Nanobody mutants against a HigA-family addiction module antidote protein

The target is an addiction module antidote protein of the HigA family, from Alphaproteobacteria.

Target sequence: MARSTAAVGPRDWLPNPTPADILLEDFLKPIGMSQTALAKAIGLPPRRINEIVRGKRAVSADIDLRLGRYWRLSDGFWLGLQNSYDLME

Starting nanobody, numbered sequentially along the chain: QVQLVESGGALVQPGGSLRLSCAASGFTTNVITVRWYRQAPGKEREWVAGINFIAGYKSYEDSVEGRFTISRDDARNTVYLQMNSLKPEDTAVYYCTKIVYDSSEGRWLVYWGQGTQVTVSS

Predicted structure:
């Protein structure tokens, strides 16, 4: 693959993950948590989380830190994922 | 040379069991998540199962929950998909992906393999 930095497989088959994709599929879905419940837990309006998930709002430094504190992630975890996705597109 | 290889696909009868493996040679990176996908002839790819290496969460597509179990063996650098009570509808090529953080490049990388065929037929 012309742009791939990873091993094997047609790029068209498996799309690159977005911050929204990782948040929904790997963090929220496994524990049955809604976007509304997450927003409440980190002190944000539900619309804010929904807009990020729908790709209408970028992850800001404030949101990265709030999510990181909730799941005990390194500062910049979500910003790094967003940056990697944007560079791969 | 880094390679991601799925294995364990076979022909089995309905009701049978199969264990798929997703192994990487030469990997010693920070794995964030591993996912299994499948694609049957004439159909779109669908997500099957995932395991979050950071939080330890496991998740499954509705039609396989209760029948499939995803697990990890860190000593072998391998993720497994145990598939029980197999049905003809589970017939597909199964792919795994690994999403890792590469500290030497300061960014996220996605690896995926060539797939392994599972056929459930009497």
């Amino acid at each position: 693959m012309a742009r791939s930095t990873a091993a094997v497989g047609p790029r068209d088959w498996l799309p690159n993950p977005t911050p929204a994709d990782i948040l929904l599929e790997d963090f929220l879905k496994p524990i049955g948590m809604s976007q509304t419940a997450l927003a409440k837990a980190i002190g944000l309006p539900p619309r804010r989380i929904n807009e990020i998930v729908r790709g209408k709002r970028a992850v800001s430094a404030d949101i990265d830190l709030r999510l990181g504190r909730y799941w005990r992630l390194s500062d910049g975890f979500w910003l790094g994922l967003q940056n990697s996705y944007d560079l791969m597109e | 040379q880094v390679q991601l290889v799925e294995s364990g696909g076979a022909l089995v009868q309905p009701g049978g069991s199969l264990r798929l493996s997703c192994a990487a040679s030469g990997f010693t990176t920070n794995v964030i998540t591993v996912r299994w996908y499948r694609q049957a002839p004439g159909k779109e790819r669908e997500w099957v199962a995932g395991i979050n290496f950071i939080a330890g969460y496991k998740s499954y597509e509705d039609s396989v929950e209760g029948r499939f179990t995803i697990s990890r063996d860190d000593a072998r650098n391998t993720v497994y998909l145990q598939m029980n009570s197999l049905k003809p509808e589970d017939t597909a090529v199964y792919y795994c992906t690994k999403i890792v953080y590469d500290s030497s490049e300061g960014r996220w990388l996605v690896y995926w393999g060539q797939g392994t065929q599972v056929t459930v037929s009497s």

All structures and binding outcomes described here are computed predictions, and none has been measured.

Against the target, the A55L mutant is predicted to perform better than the starting design. In CDR2, Ala55 makes no stable target contact, whereas leucine reaches the target's Phe27 and Trp71, probably burying more of these aromatic rings. Binder Tyr37 also gains contact with target Trp13. This mutant becomes the baseline.

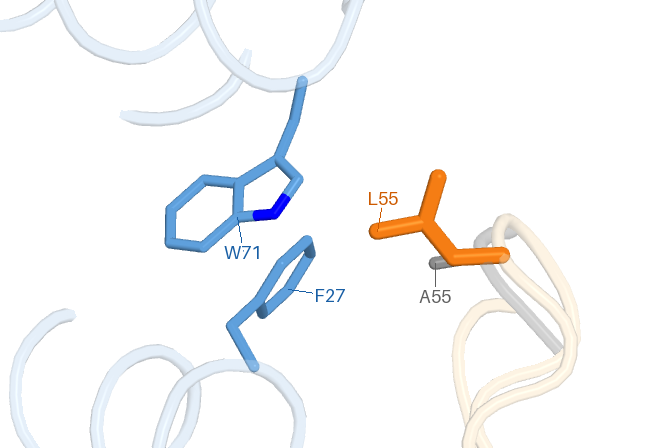
A55L beside target Phe27 and Trp71, with the old side chain gray, the new one orange and target residues blue. Only one of the repeated predictions is pictured each time, with dashes for its possible hydrogen bonds; a bond that most other predictions lack is treated as absent in the text.

The modelled grip of the N52R, Y57M, V110H mutant is far looser than the baseline's, and no reliable complex emerges. In the baseline, binder Asn52 hydrogen-bonds to the target's Asp26 backbone, binder Tyr57 meets target Phe27, Pro30, Ile31 and Trp71, and CDR3 Val110 rests on target Pro17. The loss cannot be assigned to one edit.

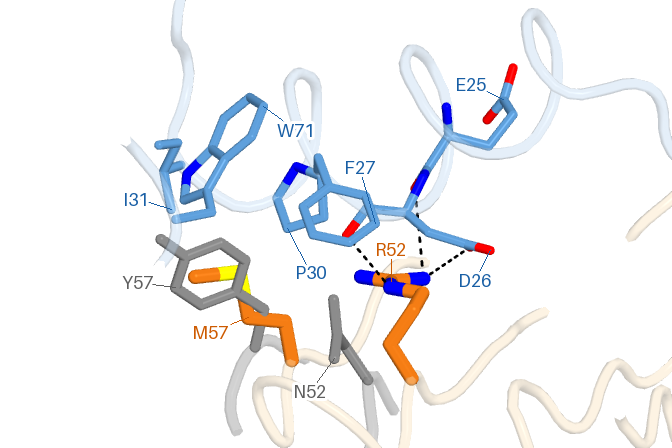
Y57M and N52R near target Asp26, Phe27, Pro30 and Trp71.

T33R gives a far worse predicted binder. In CDR1, Thr33 touches and hydrogen-bonds to target Asp26; with arginine, the nanobody cannot be placed with confidence. Although Asp26 is acidic, a long cation may be hard to accommodate where binder Arg35 already pairs with it.

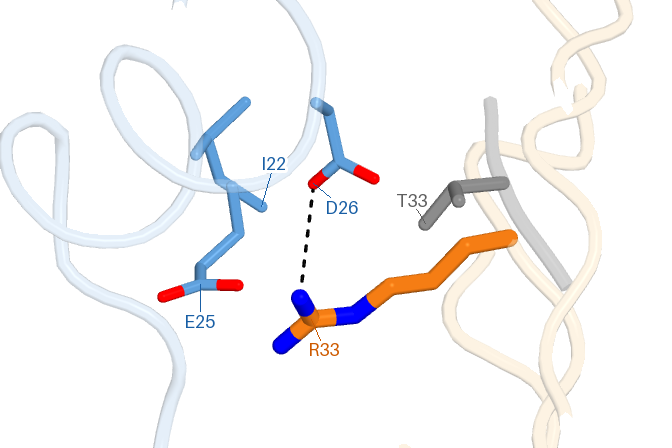
T33R near target Ile22, Glu25 and Asp26.

The L55I mutant is predicted to perform worse than the baseline. Both isomers contact target Phe27 and Trp71, but binder Tyr57 loses its hydrogen bond to that tryptophan, and binder Tyr37 leaves target Trp13. Branching nearer the backbone may disturb the loop's fit.

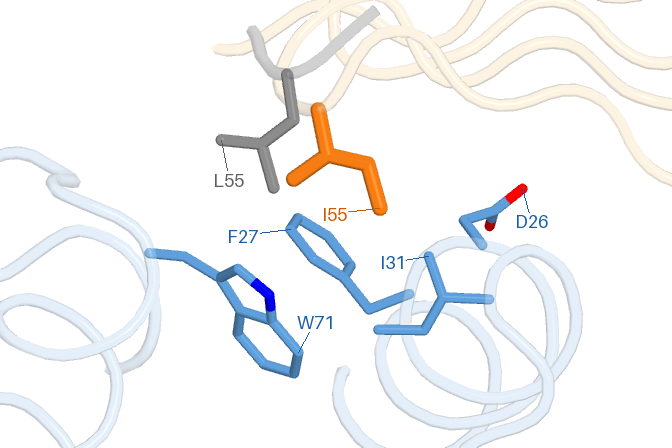
L55I beside target Phe27 and Trp71.

The K58F, R107S mutant's computed grip is looser than before. CDR2 Lys58 only grazes target Pro30, and phenylalanine makes no lasting contact. CDR3 Arg107 brushes target Ser84 and Met88, and serine brushes only the former. The cost may be indirect, since binder Tyr57, Ile99 and Trp112 also lose contacts.

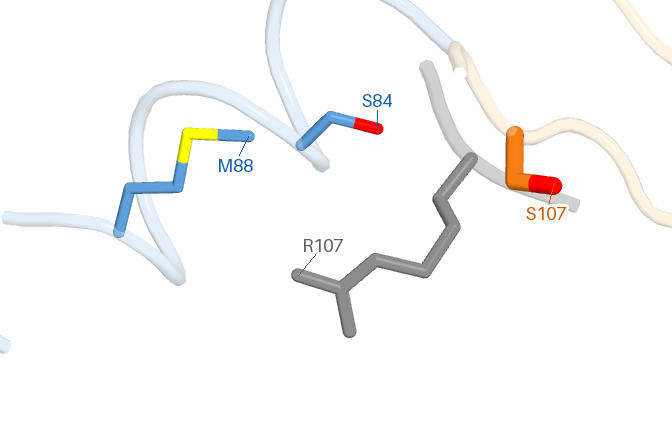
R107S near target Ser84 and Met88.

Y57I with V110Q gives a better predicted binder. Ile57 retains the tyrosine's contacts with target Pro30 and Ile31 but gives up Phe27 and Trp71. Binder Gln110 lies against target Pro17, as valine does, and its amide adds a hydrogen bond to the target's Pro15 backbone, which may offset those losses. Both edits enter the baseline.

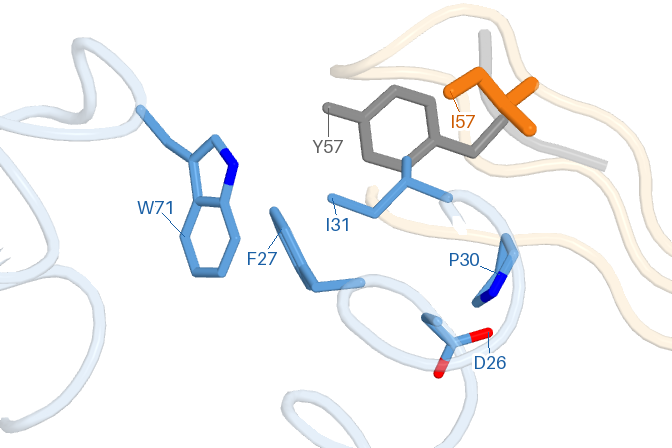
Y57I near target Phe27, Pro30, Ile31 and Trp71.

Against the target, the I57L, W108E, Q110R mutant is expected to perform worse than the baseline. Leu57 and Arg110 keep their predecessors' contacts. In CDR3, Glu108 gains a hydrogen bond to target Ser84 but loses the tryptophan's contact with target Phe77. A charge against the target's hydrophobic Leu81 is a plausible cause, though not an isolated one.

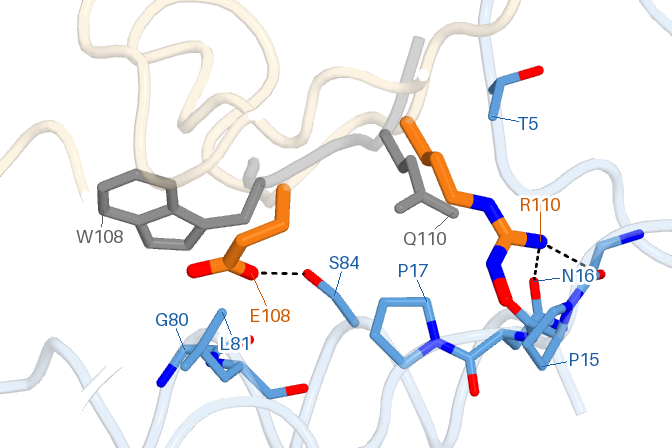
W108E and Q110R near target Pro15, Pro17, Leu81 and Ser84.

The I32V mutant's predicted grip is about the same as before. CDR1 Ile32 touches target Ile22, Phe77 and Leu81, while the shorter valine reaches only Phe77. New contacts from binder Tyr95, Trp108 and Trp112 may compensate. The baseline keeps Ile32.

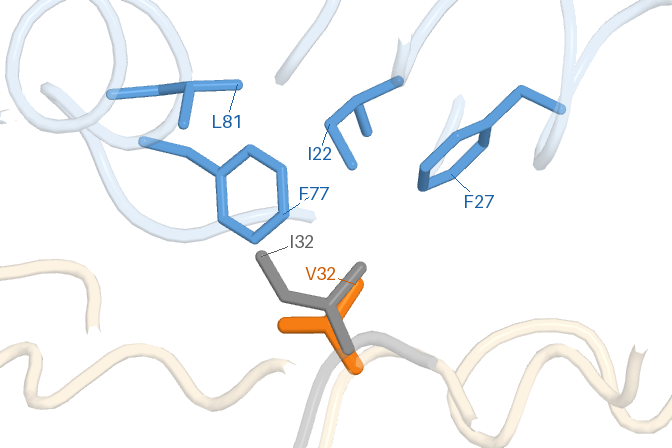
I32V near target Ile22, Phe77 and Leu81.

T33A yields a better predicted binder and is carried forward. Alanine stays against target Asp26 without the threonine's hydrogen bond, suggesting that this bond is dispensable. The smaller side chain may let the surfaces settle together: binder Arg35, Trp47 and Arg107 gain packing against target Glu25, Lys29 and Ser84, respectively, although binder Ile57 leaves target Ile31.

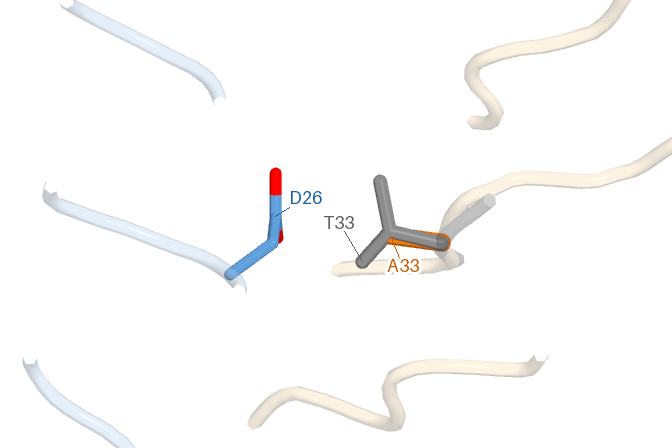
T33A beside target Asp26.

The I57F, W108A mutant is computed to perform worse than the baseline. Phe57 extends its position's contacts from target Pro30 to Phe27 and Ile31. Binder Ala108, however, merely grazes target Ile22 and Leu81, giving up the tryptophan's packing against Leu81 and Ser84 and its backbone hydrogen bond to Ser84. Losing the large ring probably outweighs any gain.

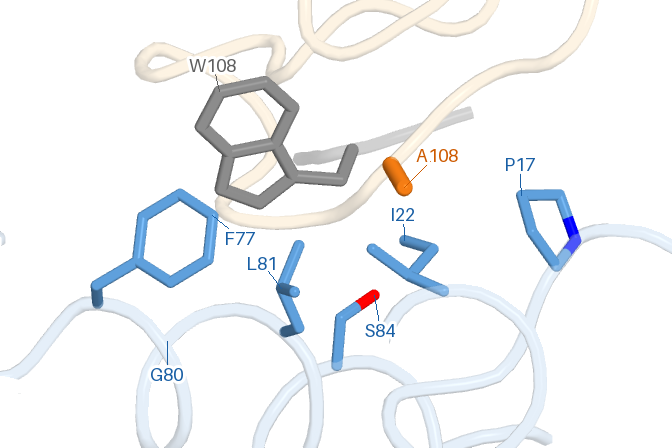
W108A near target Ile22, Phe77, Leu81 and Ser84.

With I57F, W108A and Q110S, the modelled grip is looser than the baseline's. Phe57 makes the same broader contacts, but the nanobody shifts: its Ala108 moves onto target Pro17, and position 110 trades that proline for hydrogen bonds to target Asn16. These bonds apparently cannot replace the tryptophan's packing.

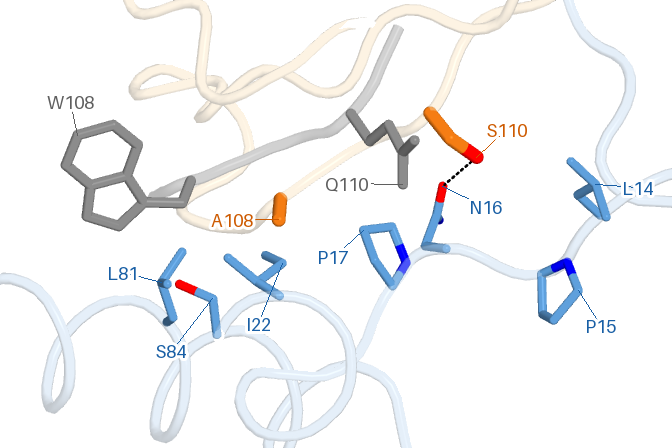
W108A and Q110S near target Asn16, Pro17, Leu81 and Ser84.

L55Q, S59A and R107K together give a far worse predicted binder, with no dependable binding geometry. The replaced residues contact target Phe27 and Trp71, Pro30, and Ser84 and Met88, respectively. A polar glutamine facing the aromatic pair is a likely liability, but the other edits may contribute.

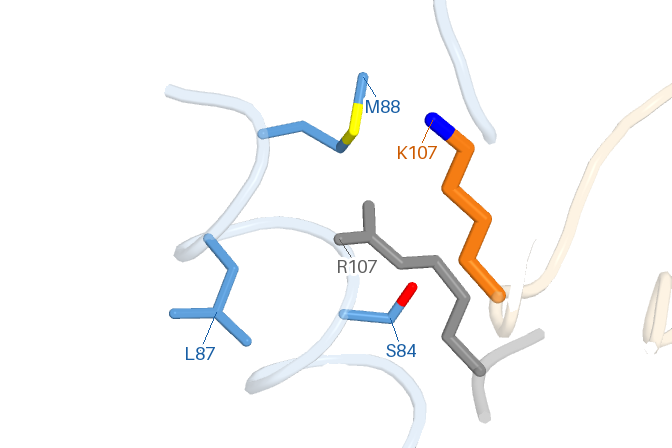
R107K near target Ser84, Leu87 and Met88.

Against the target, the N52Y mutant is predicted to perform far worse than the baseline, and its placement is uncertain. The compact amide of CDR2 Asn52 hydrogen-bonds to the target's Asp26 backbone. Tyrosine probably cannot fit there, an inference consistent with the earlier mutant containing N52R.

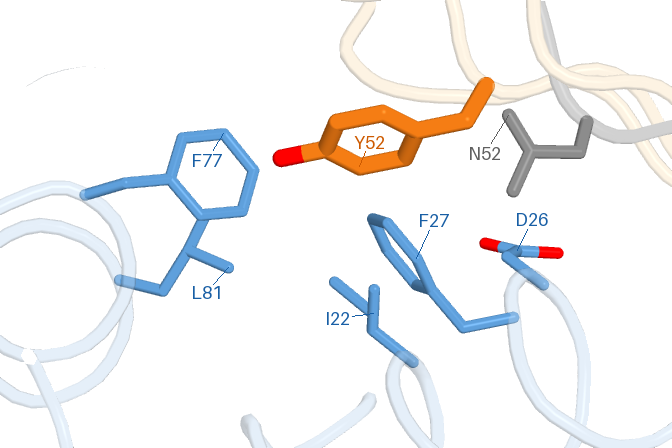
N52Y near target Ile22, Asp26, Phe27 and Phe77.

The Q110V mutant's expected grip is looser than before, which supports a contribution from glutamine in the earlier Y57I, V110Q pair. Both side chains rest on target Pro17, and the Pro15 hydrogen bond is already absent from this baseline, so the contacts do not explain the difference.

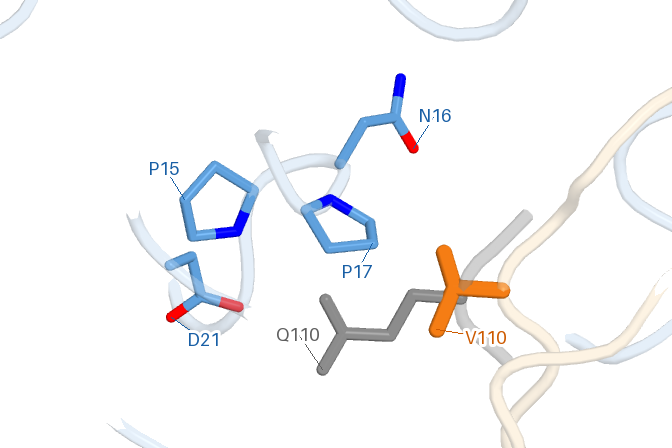
Q110V near target Pro15, Asn16 and Pro17.

A33V gives a worse predicted binder. Valine touches target Asp26 as alanine does, but binder Arg35, Trp47 and Ile54 lose contact with target Glu25, Lys29 and Phe77, respectively, despite gains elsewhere. Like threonine, valine branches next to the backbone, a shape that may fit poorly here.

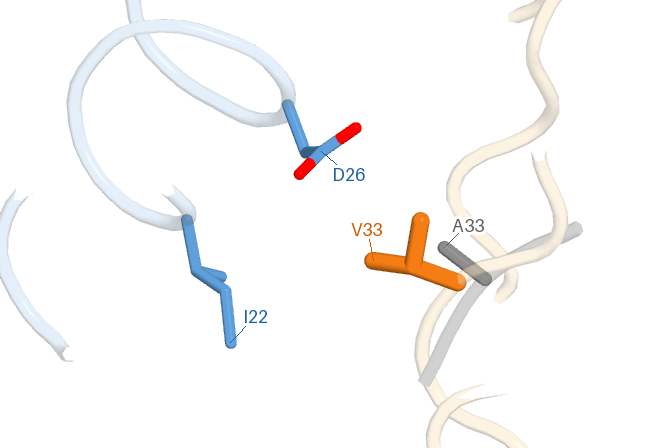
A33V near target Ile22 and Asp26.

The A33F, R35K, Q110W mutant is predicted to perform better than the baseline and replaces it. The nanobody shifts, and its Phe33 reaches beyond target Asp26 to the hydrophobic Ile22, Phe27 and Phe77, so bulk itself is not excluded at this position. Binder Lys35 forms salt bridges with target Glu25 and Asp26, where arginine pairs with Asp21 and Asp26.

Whereas binder Gln110 touches only target Pro17, Trp110 also hydrogen-bonds to that proline's backbone and spreads over target Asn16, Leu81, Ser84, Tyr85 and Met88. Burial of the new rings plausibly outweighs the packing lost by binder Ile32 and Arg107, but no single edit can be credited.

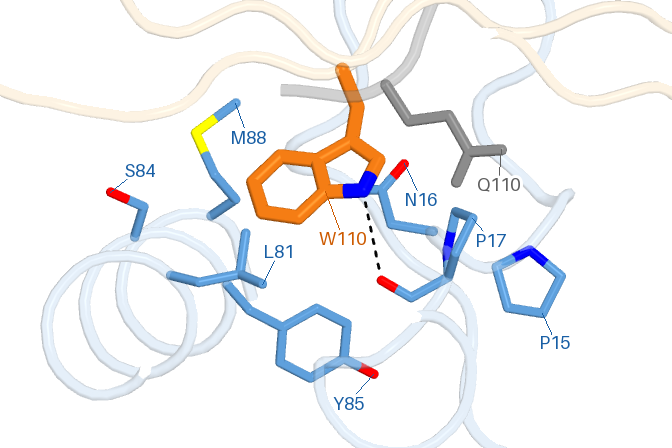
Q110W near target Asn16, Pro17, Leu81, Ser84, Tyr85 and Met88.

The R107K, Y111G mutant's computed grip is far looser than before. In CDR3, Arg107 only skims target Ser84 and Met88, and Tyr111 skims target Val8; lysine keeps a faint Ser84 contact and glycine has no stable one. Yet the nanobody shifts, its Phe33 leaves target Phe77, and its Lys35 loses target Pro17 and Glu25. Glycine may make the loop too flexible, although R107K is never tested alone.

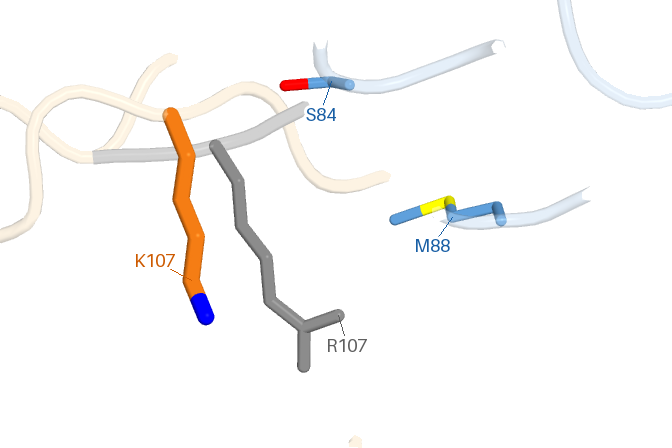
R107K near target Ser84 and Met88.

The best design overall is the A33F, R35K, Q110W mutant, which differs from the start by T33F, R35K, A55L, Y57I and V110W. It is predicted to bind far better than the start, with a confidently modelled interface.

Final sequence: QVQLVESGGALVQPGGSLRLSCAASGFTTNVIFVKWYRQAPGKEREWVAGINFILGIKSYEDSVEGRFTISRDDARNTVYLQMNSLKPEDTAVYYCTKIVYDSSEGRWLWYWGQGTQVTVSS

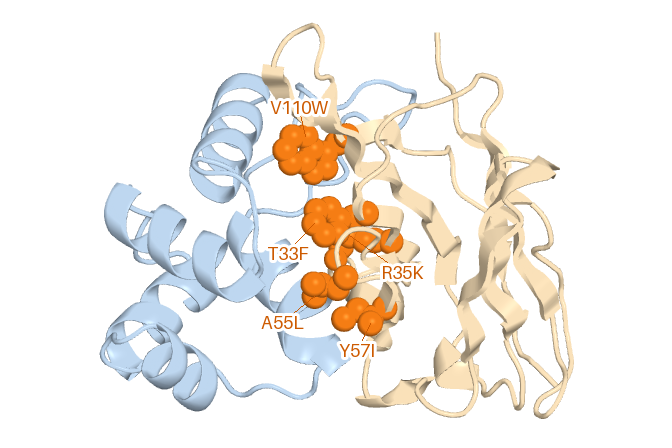
The whole final complex, with the target pale blue, the binder pale orange and side chains that differ from the start as orange spheres.

The predictions favor a binder that covers this target's hydrophobic surfaces and pairs with its acidic helix. In CDR3, large aromatics at positions 108 and 110 cover the target from Phe77 to Met88, along with Pro17. In CDR2, leucine at 55 suits target Phe27 and Trp71, while hydrophobic residues at 54 and 57 meet target Leu73 and Pro30, respectively. Around target Glu25 and Asp26, the favored binder has a cation at 35, a compact asparagine at 52 and, at 33, alanine or, alongside Lys35 and Trp110, phenylalanine.

The predictions disfavor arginine, threonine or valine at binder position 33, bulk at 52, alanine or isoleucine at 55, and valine at 110. Less certainly, because the edits come in combinations, they argue against a polar residue at 55, a small or acidic one at 108, and replacing Arg107 or Tyr111 merely because they hardly touch the target.